# Side-chain replacements in a minibinder against a VOC family protein

A loop glutamine was the most distinctive residue of this site, lying against several aliphatic side chains of the starting binder. It belonged to a VOC family protein from Sphingomonadaceae, possibly a single domain of it, and the design facing it was a 63-residue minibinder. All structures and binding effects described here were computed, and none was measured.

Target sequence: MSRLYGNAIQAGYLVEALEPAIAFWTGTLGIGPFFVMPPPQFAWLRHDGQETERTDIIGQVALAQSGDIQIELIVPGPDASTYRDFLAGGGRGMHHLGMASDRFDDQRSAAIASGMTVATEGATQRTRFAYLQPPPDAPGPIIELIDMVPVMTEIYERVRAASQGWDGRDPMRAY

Starting binder sequence: GLRARYRRVLVVLAIIRAEIEERAGEGSPVEESYKELYQKYLDFARELERLMDEEDRRLGRPR

In silico complex, binder last:
């Protein structure tokens, strides 16, 4: 539990293609089943401090649960985002730690005041989110603040419920 | 521009309205969350309409 930002509940990974990634996570790692989420629809999106109409930043996204940690697999879209910046800088694999925010505006402000930078943020049909980049010389992760409204709790509980006692069958499901 | 942003907000409103309609009368925290989000986006859409009206007047466009 972060004393400042809530529980770390998610590990986000960038992948080139969803089906091979799901096959690895479910087959080799035994983590699943994965739910392919409906595409996010952005009411607004801001990247590098600039609101943008180029909102194709997530091509596909799938969720599974492994105990207390959710695994999120993201196929980035072509538009500029924290995902594209991470890849351009040579990053691969795990991109961010997702935090269950219960005081989103205050926690976002506190992170900025502590020297983190908002790389990408927005609001969708489900909730608000903000990706926070550590200072360049800090050895910390990218943090995603996820506004944990009841809509998100319902989604995450459905994904978690499917993982309990999962027998390995039907590893890739539509949400 | 303003019109592209407005169109995106209208798509989001339609999606949220469908979620509310599926849950109508439950009184659940999830239904209330969608209603709150709907109201925020409706307010935003109304503001965008005002801004588009101002732009049309400044440029001499009929509305």
């Amino acid at each position: 539990m972060s004393r400042l930002y809530g529980n770390a509940i998610q590990a986000g990974y960038l992948v080139e293609a969803l089906e091979p990634a799901i096959a690895f996570w479910t087959g080799t790692l035994g983590i699943g089943p994965f739910f392919v989420m409906p595409p996010p629809q952005f009411a607004w999106l801001r990247h590098d401090g600039q609101e943008t109409e180029r909102t194709d930043i997530i091509g596909q996204v799938a969720l599974a649960q492994s105990g207390d940690i959710q695994i999120e697999l993201i196929v980035p879209g072509p538009d500029a985002s924290t995902y594209r910046d991470f890849l351009a800088g040579g990053g691969r694999g795990m991109h961010h730690l997702g935090m269950a925010s219960d005081r989103f505006d205050d926690q976002r402000s506190a992170a900025i005041a502590s020297g983190m930078t908002v790389a990408t943020e927005g609001a969708t049909q489900r909730t608000r989110f903000a990706y926070l980049q550590p200072p360049p010389d800090a050895p910390g992760p990218i943090i995603e603040l996820i506004d944990m409204v009841p809509v998100m709790t319902e989604i995450y509980e459905r994904v978690r419920a499917a993982s309990q006692g999962w027998d390995g069958r039907d590893p890739m499901r539509a949400y | 521009g303003l019109r592209a942003r407005y169109r995106r907000v209208l798509v989001v409103l339609a999606i949220i309205r469908a979620e509310i309609e599926e849950r109508a009368g439950e009184g659940s925290p999830v239904e209330e969350s969608y209603k709150e989000l709907y109201q925020k986006y409706l307010d935003f859409a109304r503001e965008l309409e005002r801004l588009m009206d101002e732009e049309d007047r400044r440029l001499g466009r009929p509305r």

That glutamine, Q125, touched V12, I15 and I16 on the binder's first helix. From the same helix, R5, R8 and R23 reached the target's E51, E53 and E154, respectively. The second helix covered the target's P150 and V151 and placed Y41 beside its A43. Each step was built on, and compared with, the best design so far, called the baseline.

## Step 1: V to A at position 30 and Y to L at position 34

With these replacements, the design ranked far better and became the baseline. Both positions, on the second helix, kept their partners: A30 lay against the target's V151 and E154, and L34 against V151. Elsewhere, the binder's E19 gained a salt bridge to the target's R126, while its E26 came near the similarly charged E154. Smaller side chains may have let the helix settle more closely, but neither replacement could be credited individually.

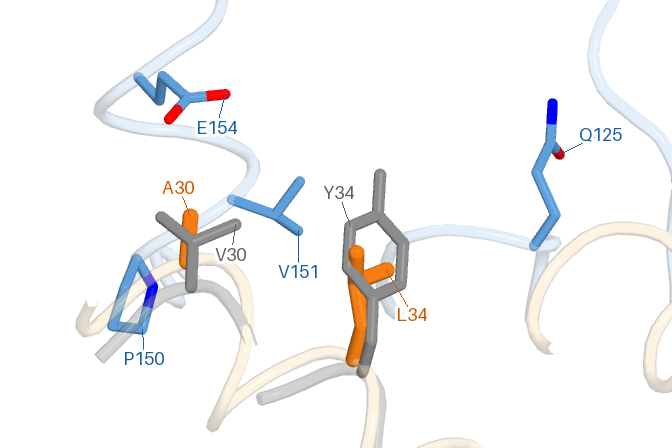
V to A at position 30 and Y to L at position 34 near the target's Q125, P150, V151 and E154, with old side chains gray, new ones orange and target residues blue. Throughout, dashed lines are the polar contacts of just the one model drawn; the text follows the consensus of the predictions, so the two can differ.

## Step 2: L to D at position 34

The predicted effect was strongly negative. L34 had rested on the target's V151, whereas the aspartate variant could not be placed reliably on the target. A carboxylate pressed against valine gives up water without gaining a polar partner, which probably explained the loss.

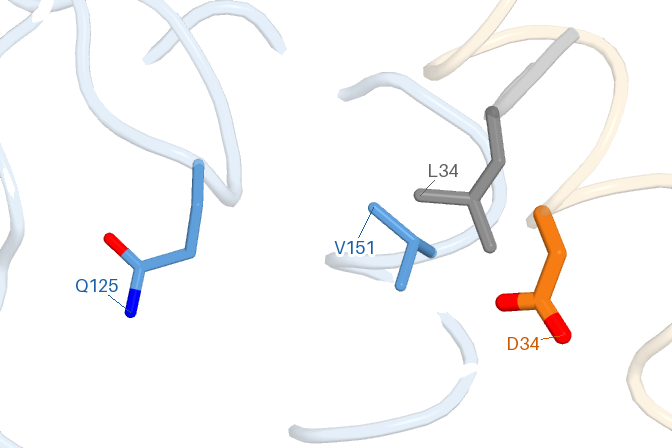
L to D at position 34, beside the target's Q125 and V151.

## Step 3: R to L at position 23

This variant was expected to be a much weaker binder. R23, on the first helix, had formed a salt bridge with the target's E154, and with leucine no dependable binding arrangement emerged. Leucine has neither the charge nor the reach of arginine, suggesting that this pairing helped hold the helix in place.

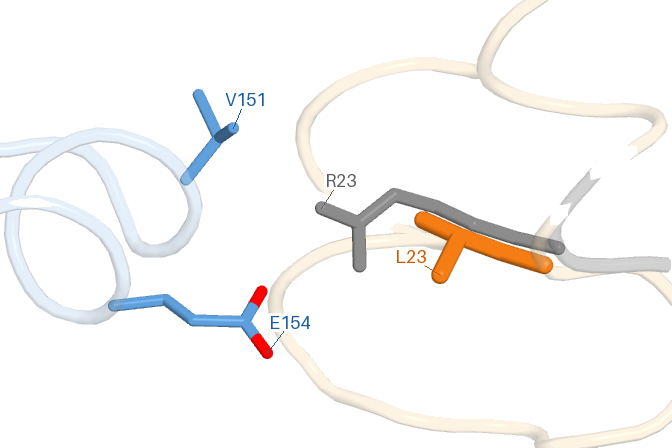
R to L at position 23, with the target's V151 and E154.

## Step 4: V to H at position 12

The modelled interface deteriorated sharply. V12 had nestled among the target's Q41, A43 and Q125, but the histidine variant's position on the target was uncertain. A larger, polar ring was probably a poor match for a space that suited compact valine.

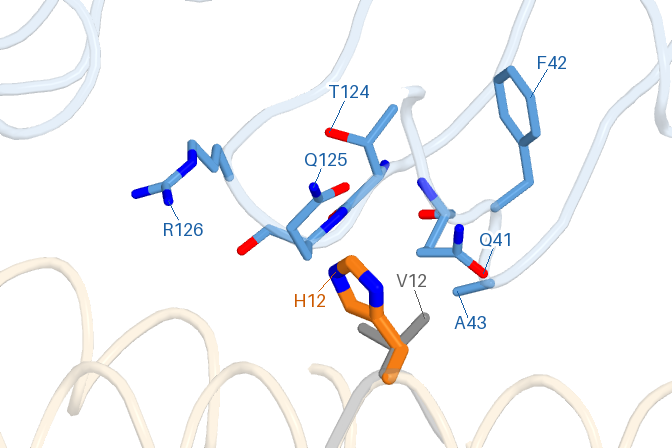
V to H at position 12, overlaid on the earlier design's pose, among the target's Q41, A43, Q125 and their neighbours.

## Step 5: V to S at position 12 and Y to R at position 41

Together, these replacements ranked worse. S12 kept the contact with the target's A43 but lost Q41 and Q125. R41 leaned on the target's W44, giving up the tyrosine's packing against A43 and its hydrogen bond to the T124 backbone. Either loss could have been responsible, since both thinned the contacts around the same patch.

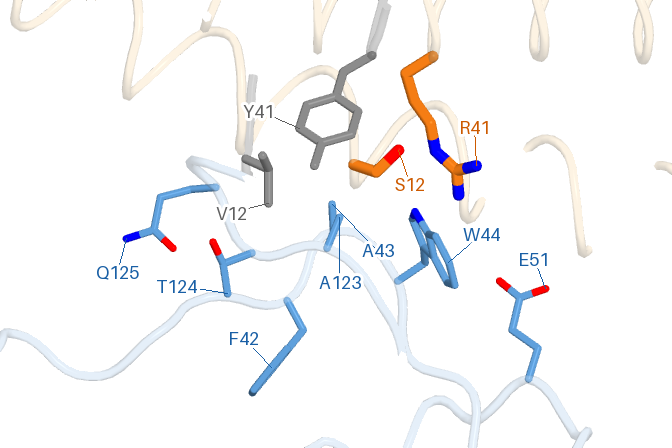
V to S at position 12 and Y to R at position 41, near the target's A43, W44, T124 and Q125.

## Step 6: R to K at position 23

A weaker binder was predicted. K23 still formed the salt bridge to the target's E154, so the contacts alone did not explain the decline. Arginine's broad guanidinium group may have held the carboxylate in a better geometry. Lysine's milder penalty compared with leucine was consistent with charge supplying part of what this position needed.

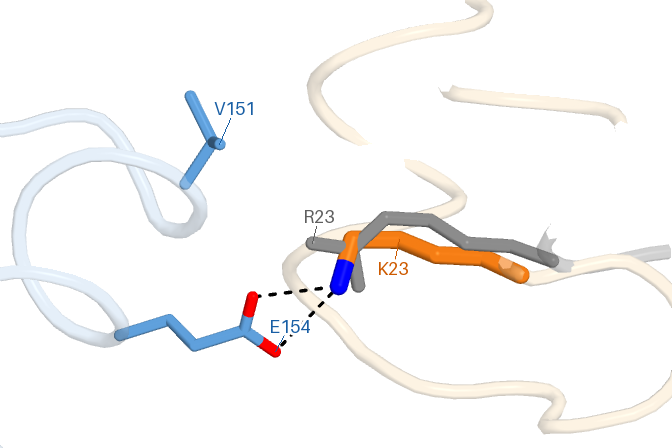
R to K at position 23, alongside the target's V151 and E154.

## Step 7: V to H at position 9 and L to A at position 34

The pair had a large negative predicted effect, leaving no trustworthy model of the complex. V9, on the first helix, had only grazed the target's A43, while L34 had packed against V151. Histidine might have crowded the interface, or alanine might have left V151 poorly covered, and this step could not distinguish the two.

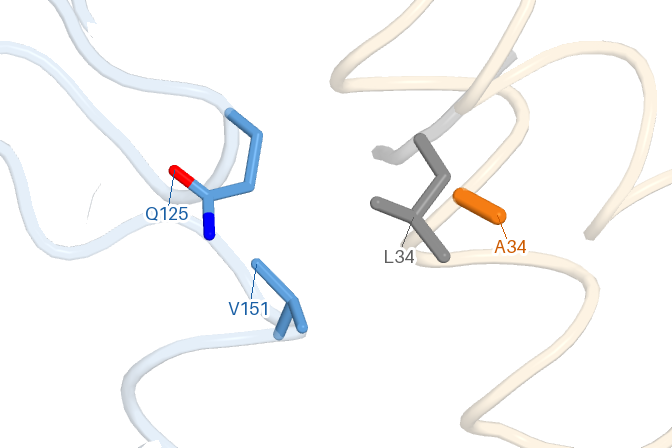
L to A at position 34, near the target's Q125 and V151.

## Step 8: I to E at position 15

The modelled interface deteriorated. E15 touched the target's Q41 and Q125, just as isoleucine had, although the binder's A4 lost contact with the target's E53. Glutamines are polar at their tips but also offer carbon surface for packing. Isoleucine probably used that surface better, without bringing an unpaired charge.

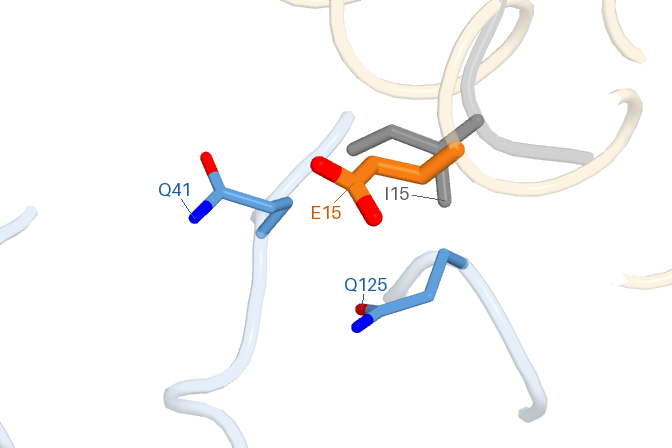
I to E at position 15, by the target's Q41 and Q125.

## Step 9: R to E at position 8

This charge reversal ranked far worse. R8 had lain against the target's E53, in an acidic loop that also carried E51. With glutamate there, the model found no convincing way to dock the binder, plausibly because repulsion had replaced attraction.

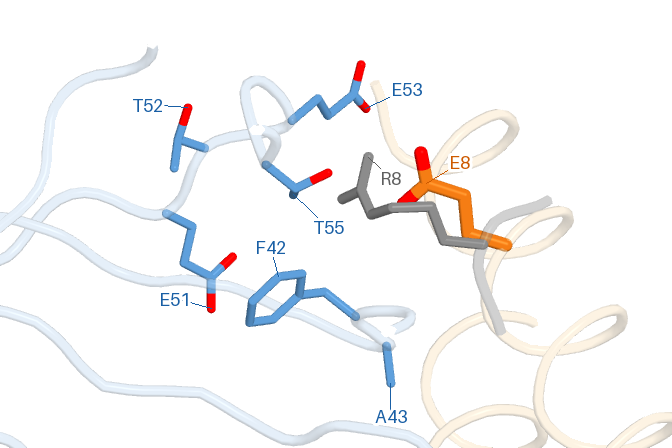
R to E at position 8, near the target's A43, E51, T52 and E53.

## Step 10: R to E at position 5

The design was expected to bind far more weakly. R5 had made a salt bridge with the target's E51, and the glutamate variant had no well-defined placement. Positions 5 and 8 sat about one helical turn apart, and their matching outcomes suggested that the acidic loop favored a positive face opposite it.

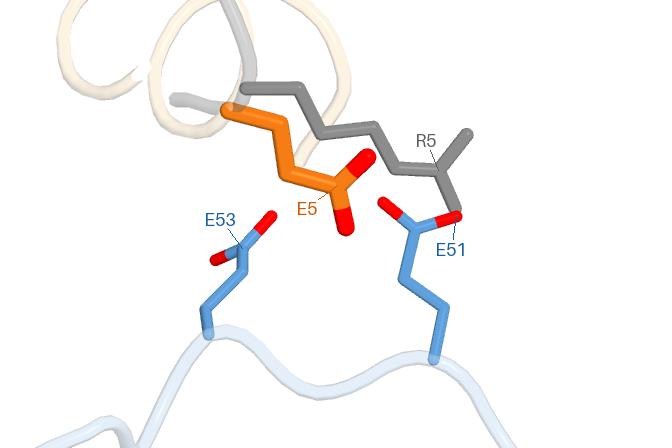
R to E at position 5, superimposed on the earlier design's pose, with the target's E51 and E53.

## Step 11: S to Y at position 33

The modelled interface improved, and the tyrosine was carried forward. S33, on the second helix, had touched the target's P150 and hydrogen-bonded to the V151 backbone. Y33 spread across V149, P150 and V151 and hydrogen-bonded to the R126 backbone instead. The ring apparently covered more nonpolar surface while its hydroxyl reached the neighbouring loop, outweighing the loss of packing between the binder's R8 and the target's E53.

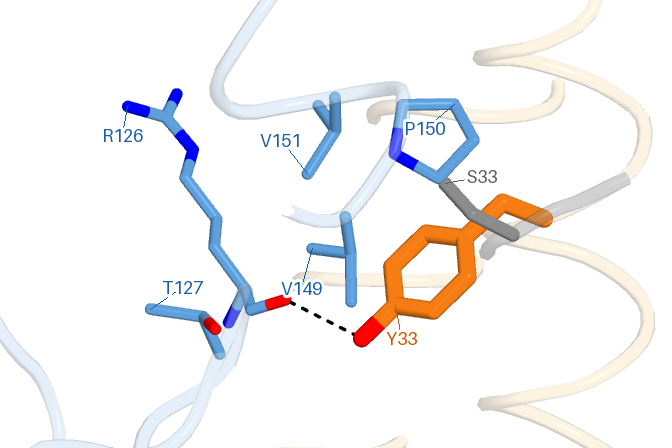
S to Y at position 33, among the target's R126, T127, V149, P150 and V151.

## Step 12: E to F at position 19 and L to M at position 37

These replacements ranked much worse, with no credible bound arrangement. Both original residues had engaged the target's R126: E19 by a salt bridge from the first helix, and L37 by packing from the second. Phenylalanine could not supply the negative charge, making it a plausible culprit, but methionine's share remained unknown.

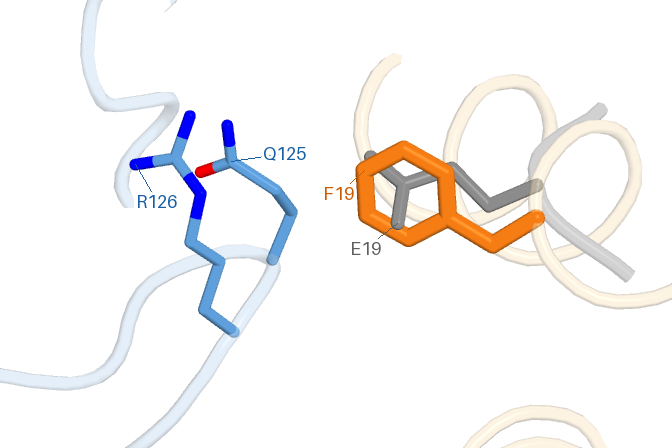
E to F at position 19, next to the target's Q125 and R126.

## Step 13: V to Y at position 12

Here the predicted effect was heavily negative. Y12 kept the target's A43 and Q125, lost Q41, and added packing and a backbone hydrogen bond with T124. The binder's A30 also gained contact with the target's P150. However, I16 came away from the target's Q125, and both the E19 salt bridge and the Y33 hydrogen bond to its R126 disappeared. The bulky ring seemed to have shifted the binder, winning local contacts at the expense of those farther along.

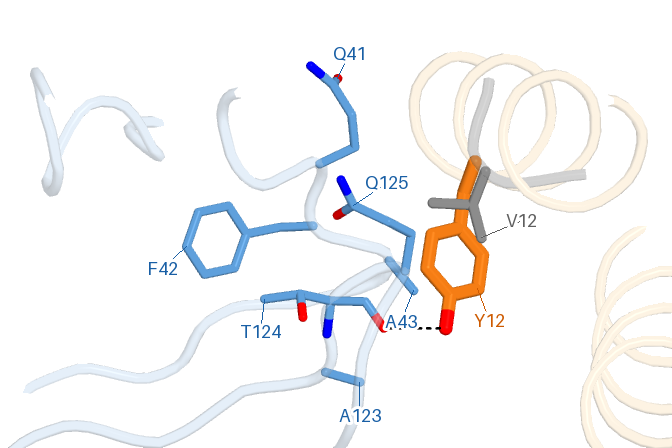
V to Y at position 12, surrounded by the target's Q41, A43, T124 and Q125.

## Step 14: A to H at position 4

The ranking was essentially unchanged, so the baseline kept alanine. Either residue, near the start of the first helix, touched the target's E53. The binder's R8 traded a salt bridge with E53 for a hydrogen bond to the target's Q41, and R5 approached the positive R46. This edge of the interface apparently had room to rearrange at little net cost.

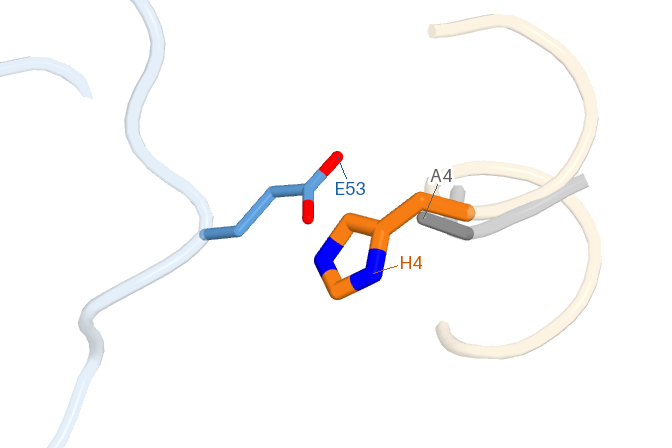
A to H at position 4, beside the target's E53.

## Step 15: E to L at position 31

This design was expected to be a stronger binder and became the baseline. Neither glutamate nor leucine at this second-helix position touched the target consistently, so the contacts offered no explanation. Leucine may have steadied the helix carrying A30, Y33 and L34, though that was only an inference.

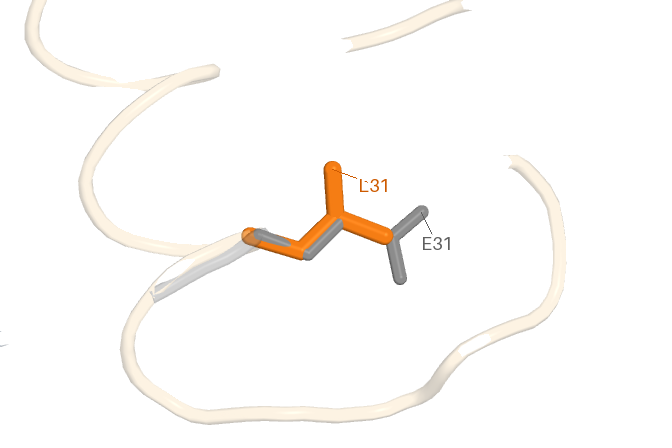
E to L at position 31, with no target residue close enough to be drawn.

## Step 16: I to L at position 16

The predicted effect was about neutral, and isoleucine stayed. I16 had packed against the target's Q125, whereas L16 merely brushed it. Close packing here seemed to matter little, at least between side chains of equal size and similar chemistry.

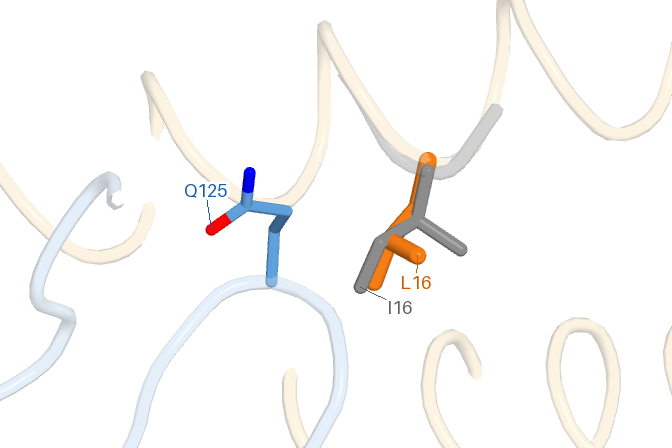
I to L at position 16, next to the target's Q125.

## Step 17: V to A at position 12 and L to Y at position 34

The modelled interface deteriorated greatly. A12 lost the target's Q41 and A43 and only skimmed Q125, while Y34 retained the contact with V151. Alanine probably underfilled the space, but restoring the starting tyrosine also undid part of step 1, so the blame could not be divided.

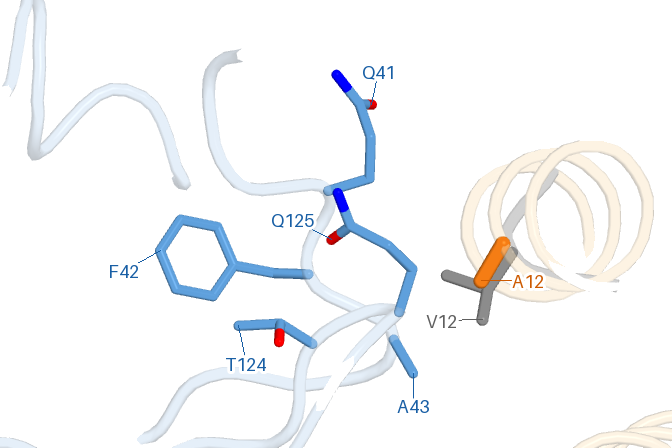
V to A at position 12, near the target's Q41, A43, T124 and Q125.

## The final design and what the target wanted

The best design came from step 15 and combined V to A at position 30, E to L at position 31, S to Y at position 33 and Y to L at position 34. It ranked far better than the start, and its interface was predicted with confidence.

Final binder sequence: GLRARYRRVLVVLAIIRAEIEERAGEGSPALEYLKELYQKYLDFARELERLMDEEDRRLGRPR

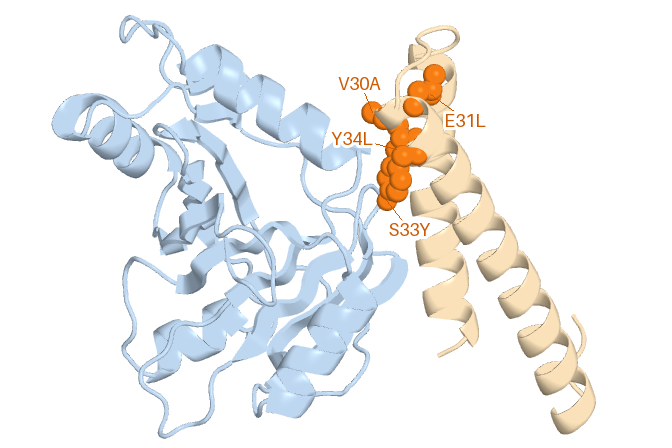
The whole final complex, with the target pale blue, the binder pale orange and side chains differing from the start as orange spheres.

The predictions favored a nonpolar centre: compact V12 among the target's Q41, A43 and Q125, with I15 alongside. On the second helix, they favored Y33 spanning the target's V149 to V151 and reaching the R126 backbone, with A30 and L34 as a pair against V151. L31 helped without direct contact.

Around that centre, they favored complementary charges: R5 and R8 facing the target's E51 and E53 loop, and arginine over lysine or leucine at position 23, opposite E154. E19 and L37 against the target's R126, and Y41 against its A43 and T124, also looked worth keeping, although they were changed only in pairs.

Positions 4 and 16 tolerated the replacements tried. The predictions argued against acidic residues at positions 5, 8, 15 and 34, against bulky rings at position 12 and, less certainly, against shrinking that valine.